# Fitting a helical minibinder to an inhibitor I9 domain-containing protein

A surface that mixes oily and charged side chains asks two things of a binder: cover the hydrophobic groups, and leave the neighboring charges with either water or a partner. That is the problem at this site on an inhibitor I9 domain-containing protein from Pyricularia, and the binder facing it is a helical miniprotein of 67 residues.

The target sequence, possibly one domain of the protein: MKATVLAYFFTFALVTDTVAAGRVVLPKQVFIGTAVDPQSISTSGGFPGTEPVATTSSYESAKEVALKERDAIKASDAYVYVINTGLLGDHLQDIHSTFSRTGGPKRIYKDQWTSDIGIRTDYLVKVDVLKSNGRKVIVLPKDMSKQEPNHLSLSSPYYGKRLVWPLGSTSQTENGAGSSSGHVGIQIE

The starting binder: MKITLRRYFKLRRLYFFSLAHYFYLQLLDAAASGDEEKIAEIYEEFRREYREALRFFRELYRENFGQ

Here is the predicted structure of the unmutated complex.
Amino acid sequence: MKATVLAYFFTFALVTDTVAAGRVVLPKQVFIGTAVDPQSISTSGGFPGTEPVATTSSYESAKEVALKERDAIKASDAYVYVINTGLLGDHLQDIHSTFSRTGGPKRIYKDQWTSDIGIRTDYLVKVDVLKSNGRKVIVLPKDMSKQEPNHLSLSSPYYGKRLVWPLGSTSQTENGAGSSSGHVGIQIE
Amino acid sequence: MKITLRRYFKLRRLYFFSLAHYFYLQLLDAAASGDEEKIAEIYEEFRREYREALRFFRELYRENFGQ
């Protein structure tokens, strides 16, 4: 069933929503790990909410993703974006908890927190830059626009292309206009 | 389970996004190692799970709003 299927609208004055039981305690911070550099994120005004924005409550999980993205695109640096959850509030969803009670599909990471709105740069606390030499450098939100783009090896599949978050989006492939077979895709072959 | 139509579409959007994200991360691991056979397996599994999710949300819609 595609997201374009016609939806029916009903007045809910008589229907109670039992799925929304209980409040979930928000983590104080969430993280996004990526190879997309702070200058590129700053140019976009943050992480645009045209699609949900995947975050994690685990710094180590975000770091692992950032390093894997870096290696997959043969870039020099990896980044962990640190996000204050205070401005996200109820837009930040504990996806595992949301679906674990329905008995539905279970291919969801336990520590995943997904925002249904974009994450603006003023929601950021800092960016941890994981340099190729193993050093960690802290970049403040006010300095993101001053950062150099991530350096790509000549053998990178993204060499000569501007990086746009999320990595592997349709804007980078010029493929799948109107397609949404996944929020993010790596070109395979 | 009784949910609003608005919440139904919100849950559906969030689930399909989360499913795609899960398999994206699996592909990152395979791409880093250059394992072509694993990439093909991940893509096959994603396709299978996508169809299962479609069935789940079709059933959820029918249960809450009728056919």

Every structure here is computed, and every binding outcome is inferred from those models, with nothing measured. Each trial edits the best design so far. At the start, the binder's first helix makes most of the contacts, with some support from the second.

1. Met1 to Asp, Lys2 to Leu and Tyr22 to Val together leave predicted binding about the same. Binder position 1 loses its contact with target Val19, and position 2 has no lasting partner either way. On the first helix, Tyr22 lies against target Arg107 and Tyr109, whereas the smaller valine meets target Ile108 in a shifted pose. The lost contacts seem dispensable or offset, and the starting design stays.

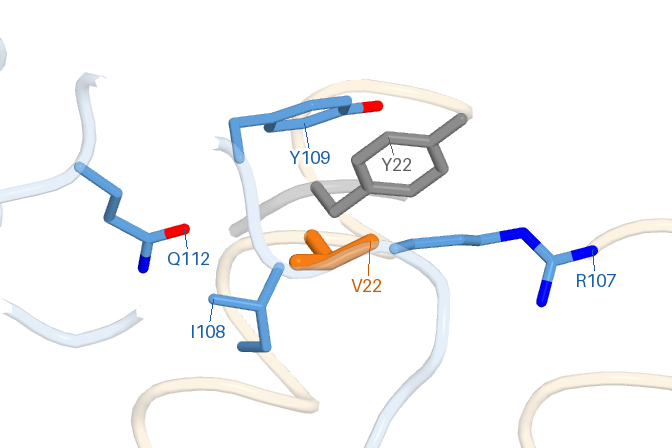
Tyr22 to Val, with the old side chain in gray, the new one in orange, and target Arg107, Ile108, Tyr109 and Gln112 in blue. The close-ups each come from a single predicted structure, whose polar contacts are dashed; only those that persist from model to model count as bonds in the text.

2. Asp29 to Glu is predicted to be harmless but brings no gain. Aspartate, on the first helix, rests against target Lys68 and forms a salt bridge with it. Glutamate keeps the bridge without the packing. The charge pair apparently accommodates either length, and the edit is not kept.

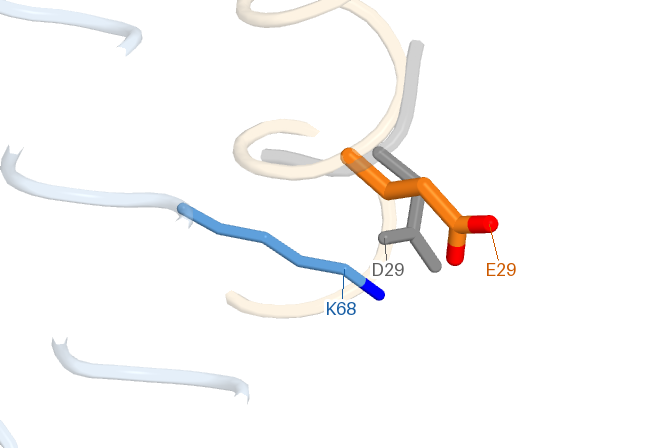
Asp29 to Glu beside target Lys68.

3. With Phe17 to Met, predicted affinity is lower. The phenylalanine reaches from the first helix across target Pro52, Val53, Ala54 and Thr114, while methionine retains only Pro52. A flexible chain probably covers this patch less well than a broad, flat ring. Phe17 stays.

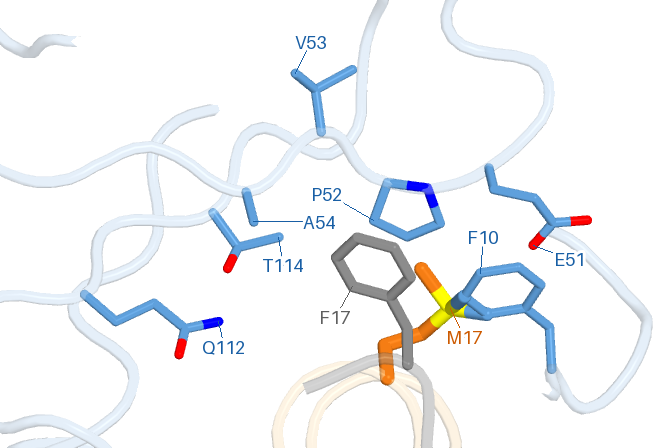
Phe17 to Met near target Pro52, Val53, Ala54 and Thr114.

4. Lys10 to Arg, Tyr15 to Arg and Tyr50 to Lys improve predicted binding. On the first helix, Arg10 preserves lysine's salt bridge to target Asp116, and adds contact with target Gln93 and a hydrogen bond to the backbone of target Asp90. Arg15 stays against target Phe99 but gives up the tyrosine's contact with Pro105. Position 50, on the second helix, has no stable contact before or after. Arginine's ability to donate hydrogen bonds in several directions may explain the gain, though no edit is isolated. All three are carried forward.

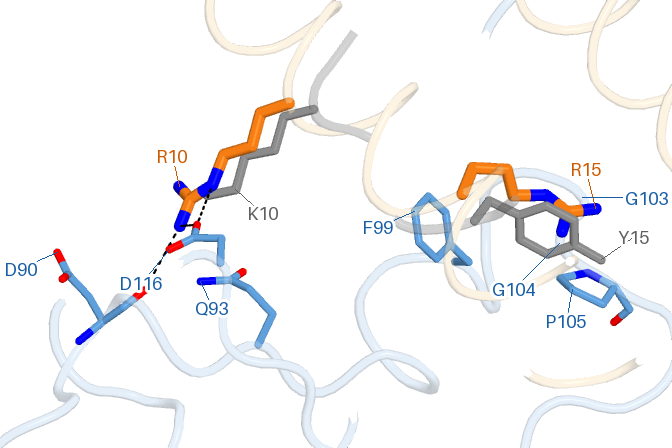
Tyr15 to Arg and Lys10 to Arg, with target Asp90, Gln93, Phe99, Pro105 and Asp116.

5. Leu28 to Met reduces predicted binding. Both side chains extend from the first helix to target Lys68 and Glu69, whose carbon stems offer a nonpolar surface. The pose moves but the partners are the same, so the contacts do not explain the loss. Leucine is retained.

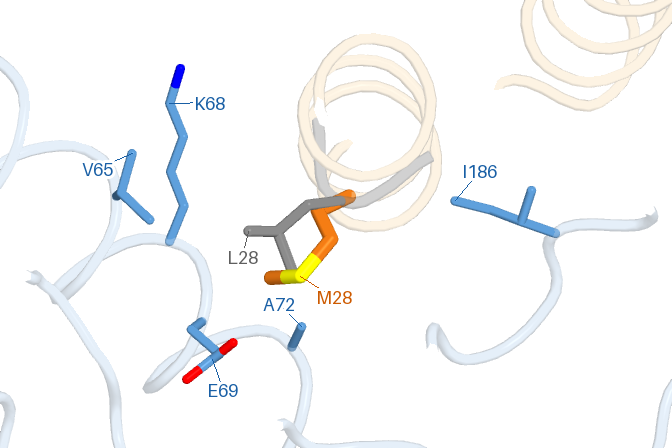
Leu28 to Met among target Val65, Lys68, Glu69 and Ala72.

6. Leu14 to Tyr, Asp29 to Glu and His21 to Tyr give much lower predicted affinity. Binder Leu14 nestles among target Gln93, Phe99 and Thr114, but tyrosine keeps only Gln93. Binder positions 21 and 29 still meet target Ala54 and Lys68, respectively. As the binder shifts, its Arg10 and Arg13 lose hydrogen bonds to the target backbone, although its Glu45 and Glu49 gain salt bridges to target Arg107. Glu29 appears harmless alone in trial 2, so suspicion falls on the tyrosines, which this trial cannot separate. The set is discarded.

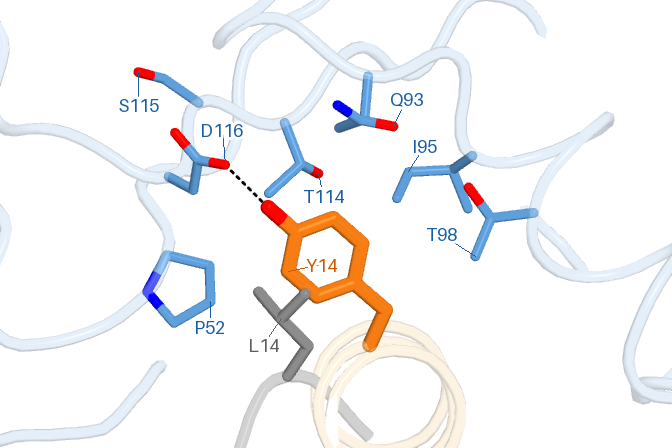
Leu14 to Tyr, with target Gln93, Ile95, Thr114 and Asp116.

7. His21 to Ile is predicted to be very harmful. Histidine sits against target Ala54, and without it the binder cannot be placed reliably, leaving no new contacts to inspect. Isoleucine branches close to the backbone and has no polar group, so it may fit poorly where a flat, polar ring is comfortable. His21 remains.

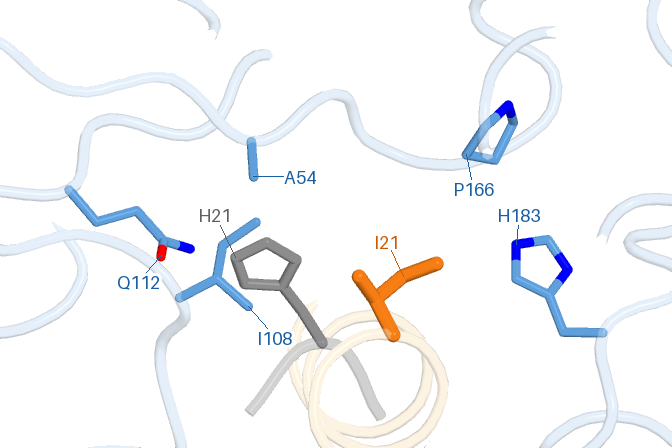
His21 to Ile near target Ala54, Ile108 and Gln112.

8. After Tyr43 to Glu, predicted binding is essentially unchanged. Neither residue at this second-helix position engages the target consistently. In the shifted pose, binder Phe23 and Glu45 reach target Arg107, and binder Gln26 hydrogen bonds to target Tyr109. These additions bring no net benefit, and the edit is dropped.

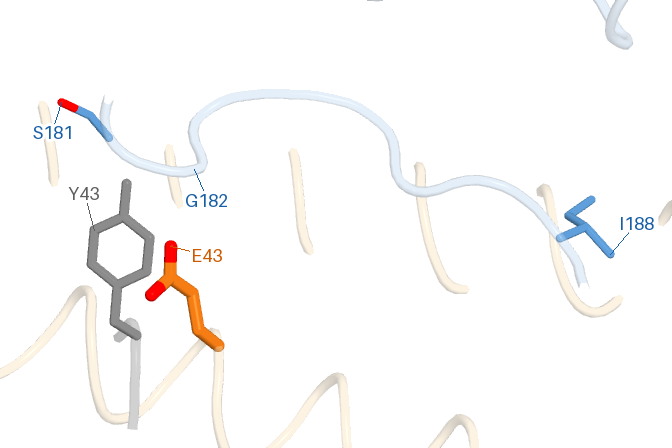
Tyr43 to Glu, with target Ser181, Gly182 and Ile188.

9. Tyr22 to Pro sharply reduces predicted binding. Tyr22 has no persistent target contact in the best design so far, yet the variant yields no trustworthy bound arrangement. Since valine is tolerated here in trial 1, the likely trouble is the backbone: proline lacks an amide hydrogen and can kink the first helix within its binding stretch. Tyrosine stays.

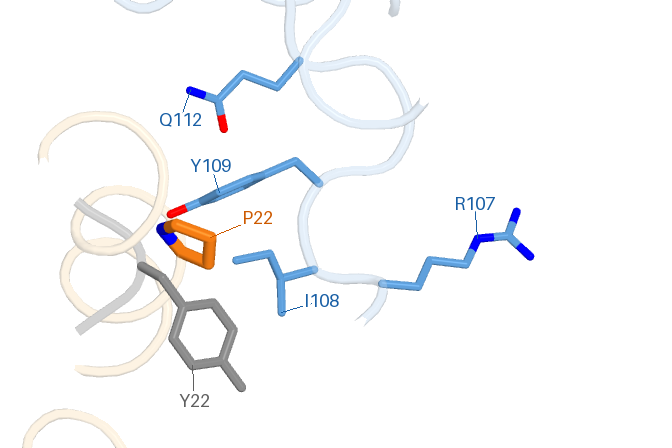
Tyr22 to Pro alongside target Arg107, Ile108 and Tyr109.

10. Leu14 to Phe lowers predicted affinity. Leucine touches target Gln93, Phe99 and Thr114. The ring keeps the first two, loses Thr114 and picks up target Ile95 and Asp116 as the binder moves. Together with trial 6, this suggests that an aromatic ring is too bulky to seat well here, even when it finds new neighbors. Leu14 is kept.

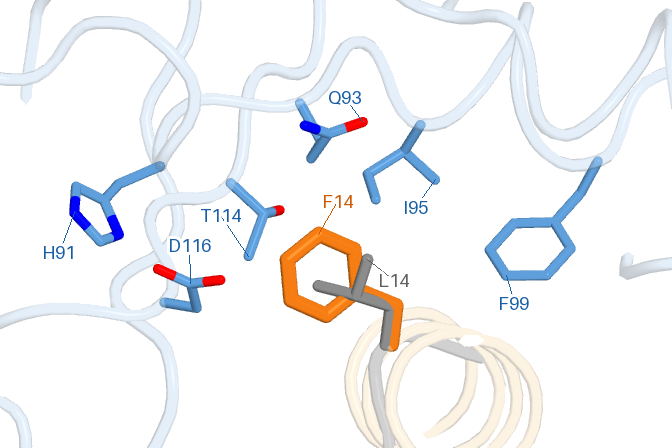
Leu14 to Phe, with the old binder overlaid on the new pose, near target Gln93, Ile95, Phe99, Thr114 and Asp116.

11. Ile39 to Thr makes little difference to predicted binding. Neither side chain holds a target contact from this spot on the second helix, which may be why the polar replacement is tolerated. Binder Leu11 slips away from target Phe99 at no evident cost. The edit is not adopted.

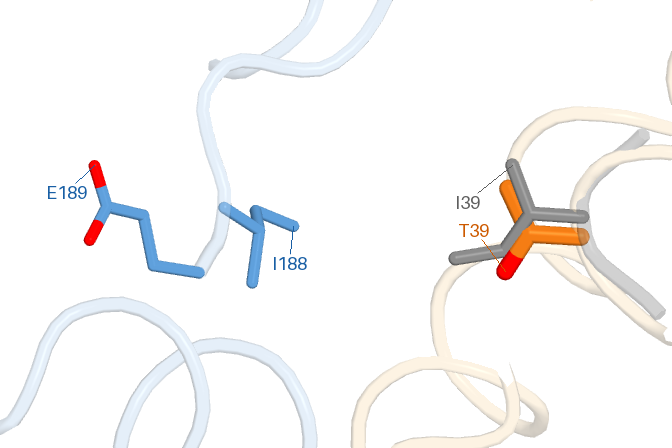
Ile39 to Thr, with target Ile188 and Glu189.

12. With Arg12 to Lys, Phe17 to Asp and Leu28 to Lys, predicted binding is greatly reduced. Beforehand, binder Arg12 has no regular partner, Phe17 covers target Pro52, Ala54 and Thr114, and Leu28 leans on target Lys68 and Glu69. Afterward, no dependable pose emerges. Putting charges at two hydrophobic contact positions is a plausible cause, especially as even methionine falls short at each, but the blame cannot be divided. None of the edits is kept.

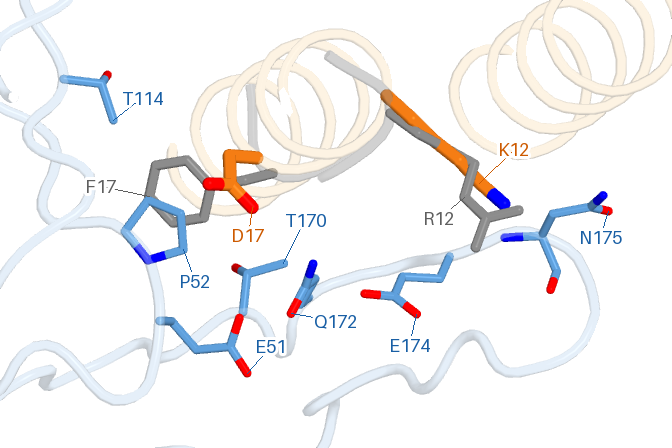
Phe17 to Asp and Arg12 to Lys, superimposed on the earlier design's pose, with target Glu51, Pro52, Thr114 and Thr170.

13. Tyr43 to Arg is predicted to be helpful. Where tyrosine makes no lasting contact, arginine reaches from the second helix to hydrogen bond with the backbone of target Gly185. The pose adjusts, bringing binder Leu27 against target Ile186. Glutamate gives no gain here, so the benefit probably comes from a long hydrogen bond donor more than from removing the ring. Arg43 joins the best design so far.

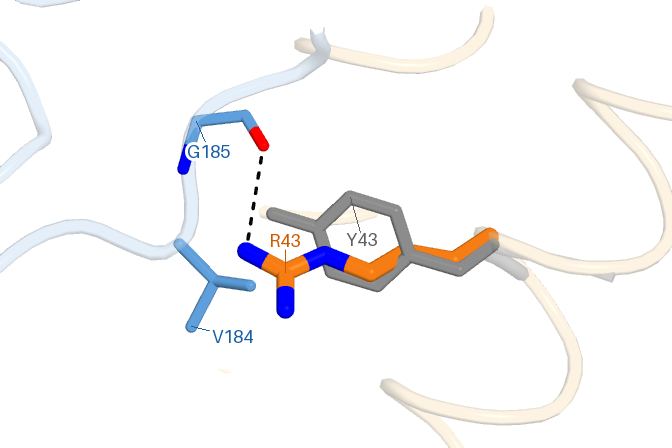
Tyr43 to Arg, with the old binder overlaid on the new pose, beside target Val184 and Gly185.

14. Phe46 to Tyr leaves predicted affinity about level. This second-helix ring trades target Ile186 for Ile188 as the pose shifts. One hydrophobic contact seems to stand in for another, and the added hydroxyl shows no hydrogen bond to the target. Phe46 stays.

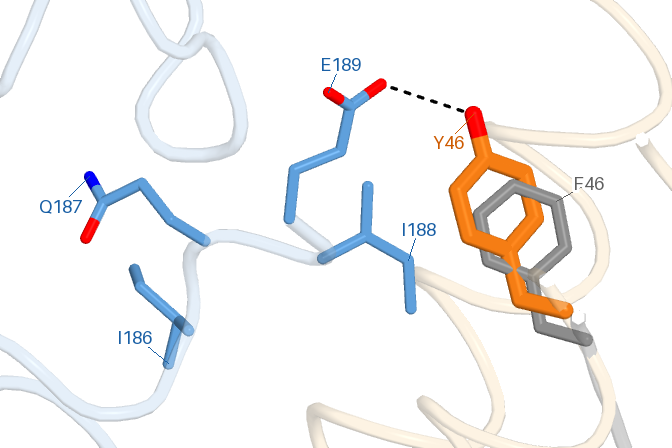
Phe46 to Tyr near target Ile186, Gln187 and Ile188.

15. Leu27 to Ser gives higher predicted affinity. Leucine lies against target Ile186, while serine only grazes target Gly185 and Ile188. Farther along the first helix, Ala32 now meets target Asp71 and uses its backbone to hydrogen bond with target Lys74. The smaller side chain may let this end of the helix settle, which would make the benefit indirect. Ser27 is carried forward.

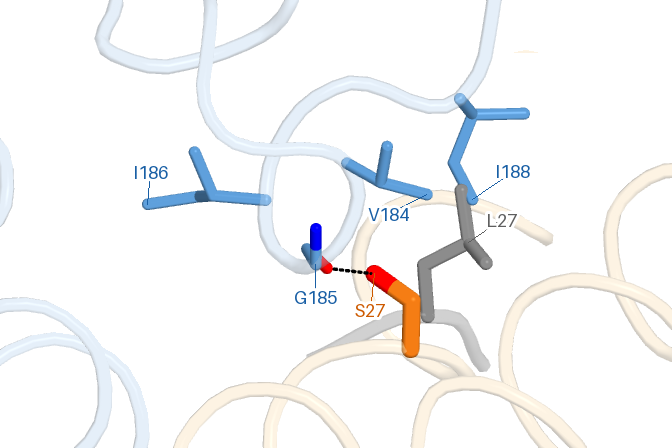
Leu27 to Ser, with target Val184, Gly185, Ile186 and Ile188.

16. Ser18 to Thr, His21 to Tyr and Asp29 to Pro are predicted to be roughly neutral together. Binder Ser18 only brushes target Ile95 and Gln112, whereas threonine rests on target Ile108. Binder Tyr21 keeps target Ala54 and adds Gln112, and binder Tyr24 gains packing against target Glu69. Proline still touches target Lys68 but cannot form the salt bridge. Gains and losses may cancel, and proline is probably less disruptive near the helix end than at position 22. The edits are not kept.

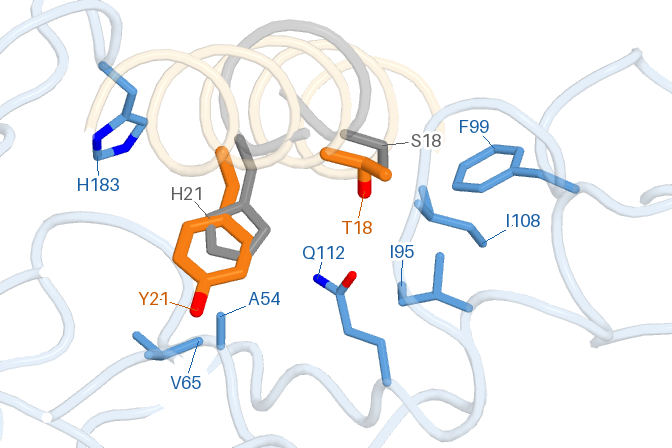
His21 to Tyr and Ser18 to Thr among target Ala54, Ile95, Ile108 and Gln112.

The best design overall comes from trial 15. It carries Lys10 to Arg, Tyr15 to Arg, Leu27 to Ser, Tyr43 to Arg and Tyr50 to Lys. Its predicted binding is greatly improved over the start, and its interface is modelled with confidence.

The final sequence: MKITLRRYFRLRRLRFFSLAHYFYLQSLDAAASGDEEKIAEIREEFRREKREALRFFRELYRENFGQ

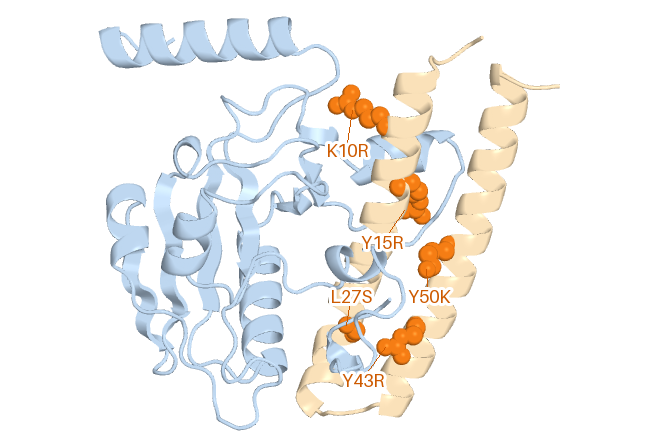
The whole final complex, with the target in pale blue, the binder in pale orange and the side chains that differ from the start as orange spheres.

## What this target wants from a binder

The predictions favor an unbroken first helix with closely fitted hydrophobic side chains. That means leucine at binder position 14 against target Gln93, Ile95 and Phe99, phenylalanine at 17 over target Pro52, Ala54 and Thr114, and leucine at 28 along target Lys68 and Glu69. Binder position 21 appears to suit a flat, polar ring, and position 27 does better with a small serine than with leucine.

Around this core, the models favor long polar side chains that reach the target's backbone and charges. In the final complex, binder Arg10, Arg13, Arg15 and Arg43 hydrogen bond to the backbone of target Asp90, Thr50, Lys106 and Gln187, respectively, though only Arg43 is tested alone. Salt bridges link binder Arg10 to target Asp116, binder Glu45 and Glu49 to target Arg107, and binder Asp29 to target Lys68, the last apparently replaceable.

The predictions argue against aromatic rings at binder position 14, methionine at 17 or 28, isoleucine at 21 and proline at 22. Charges at 17 and 28, tried only together, also look unfavorable.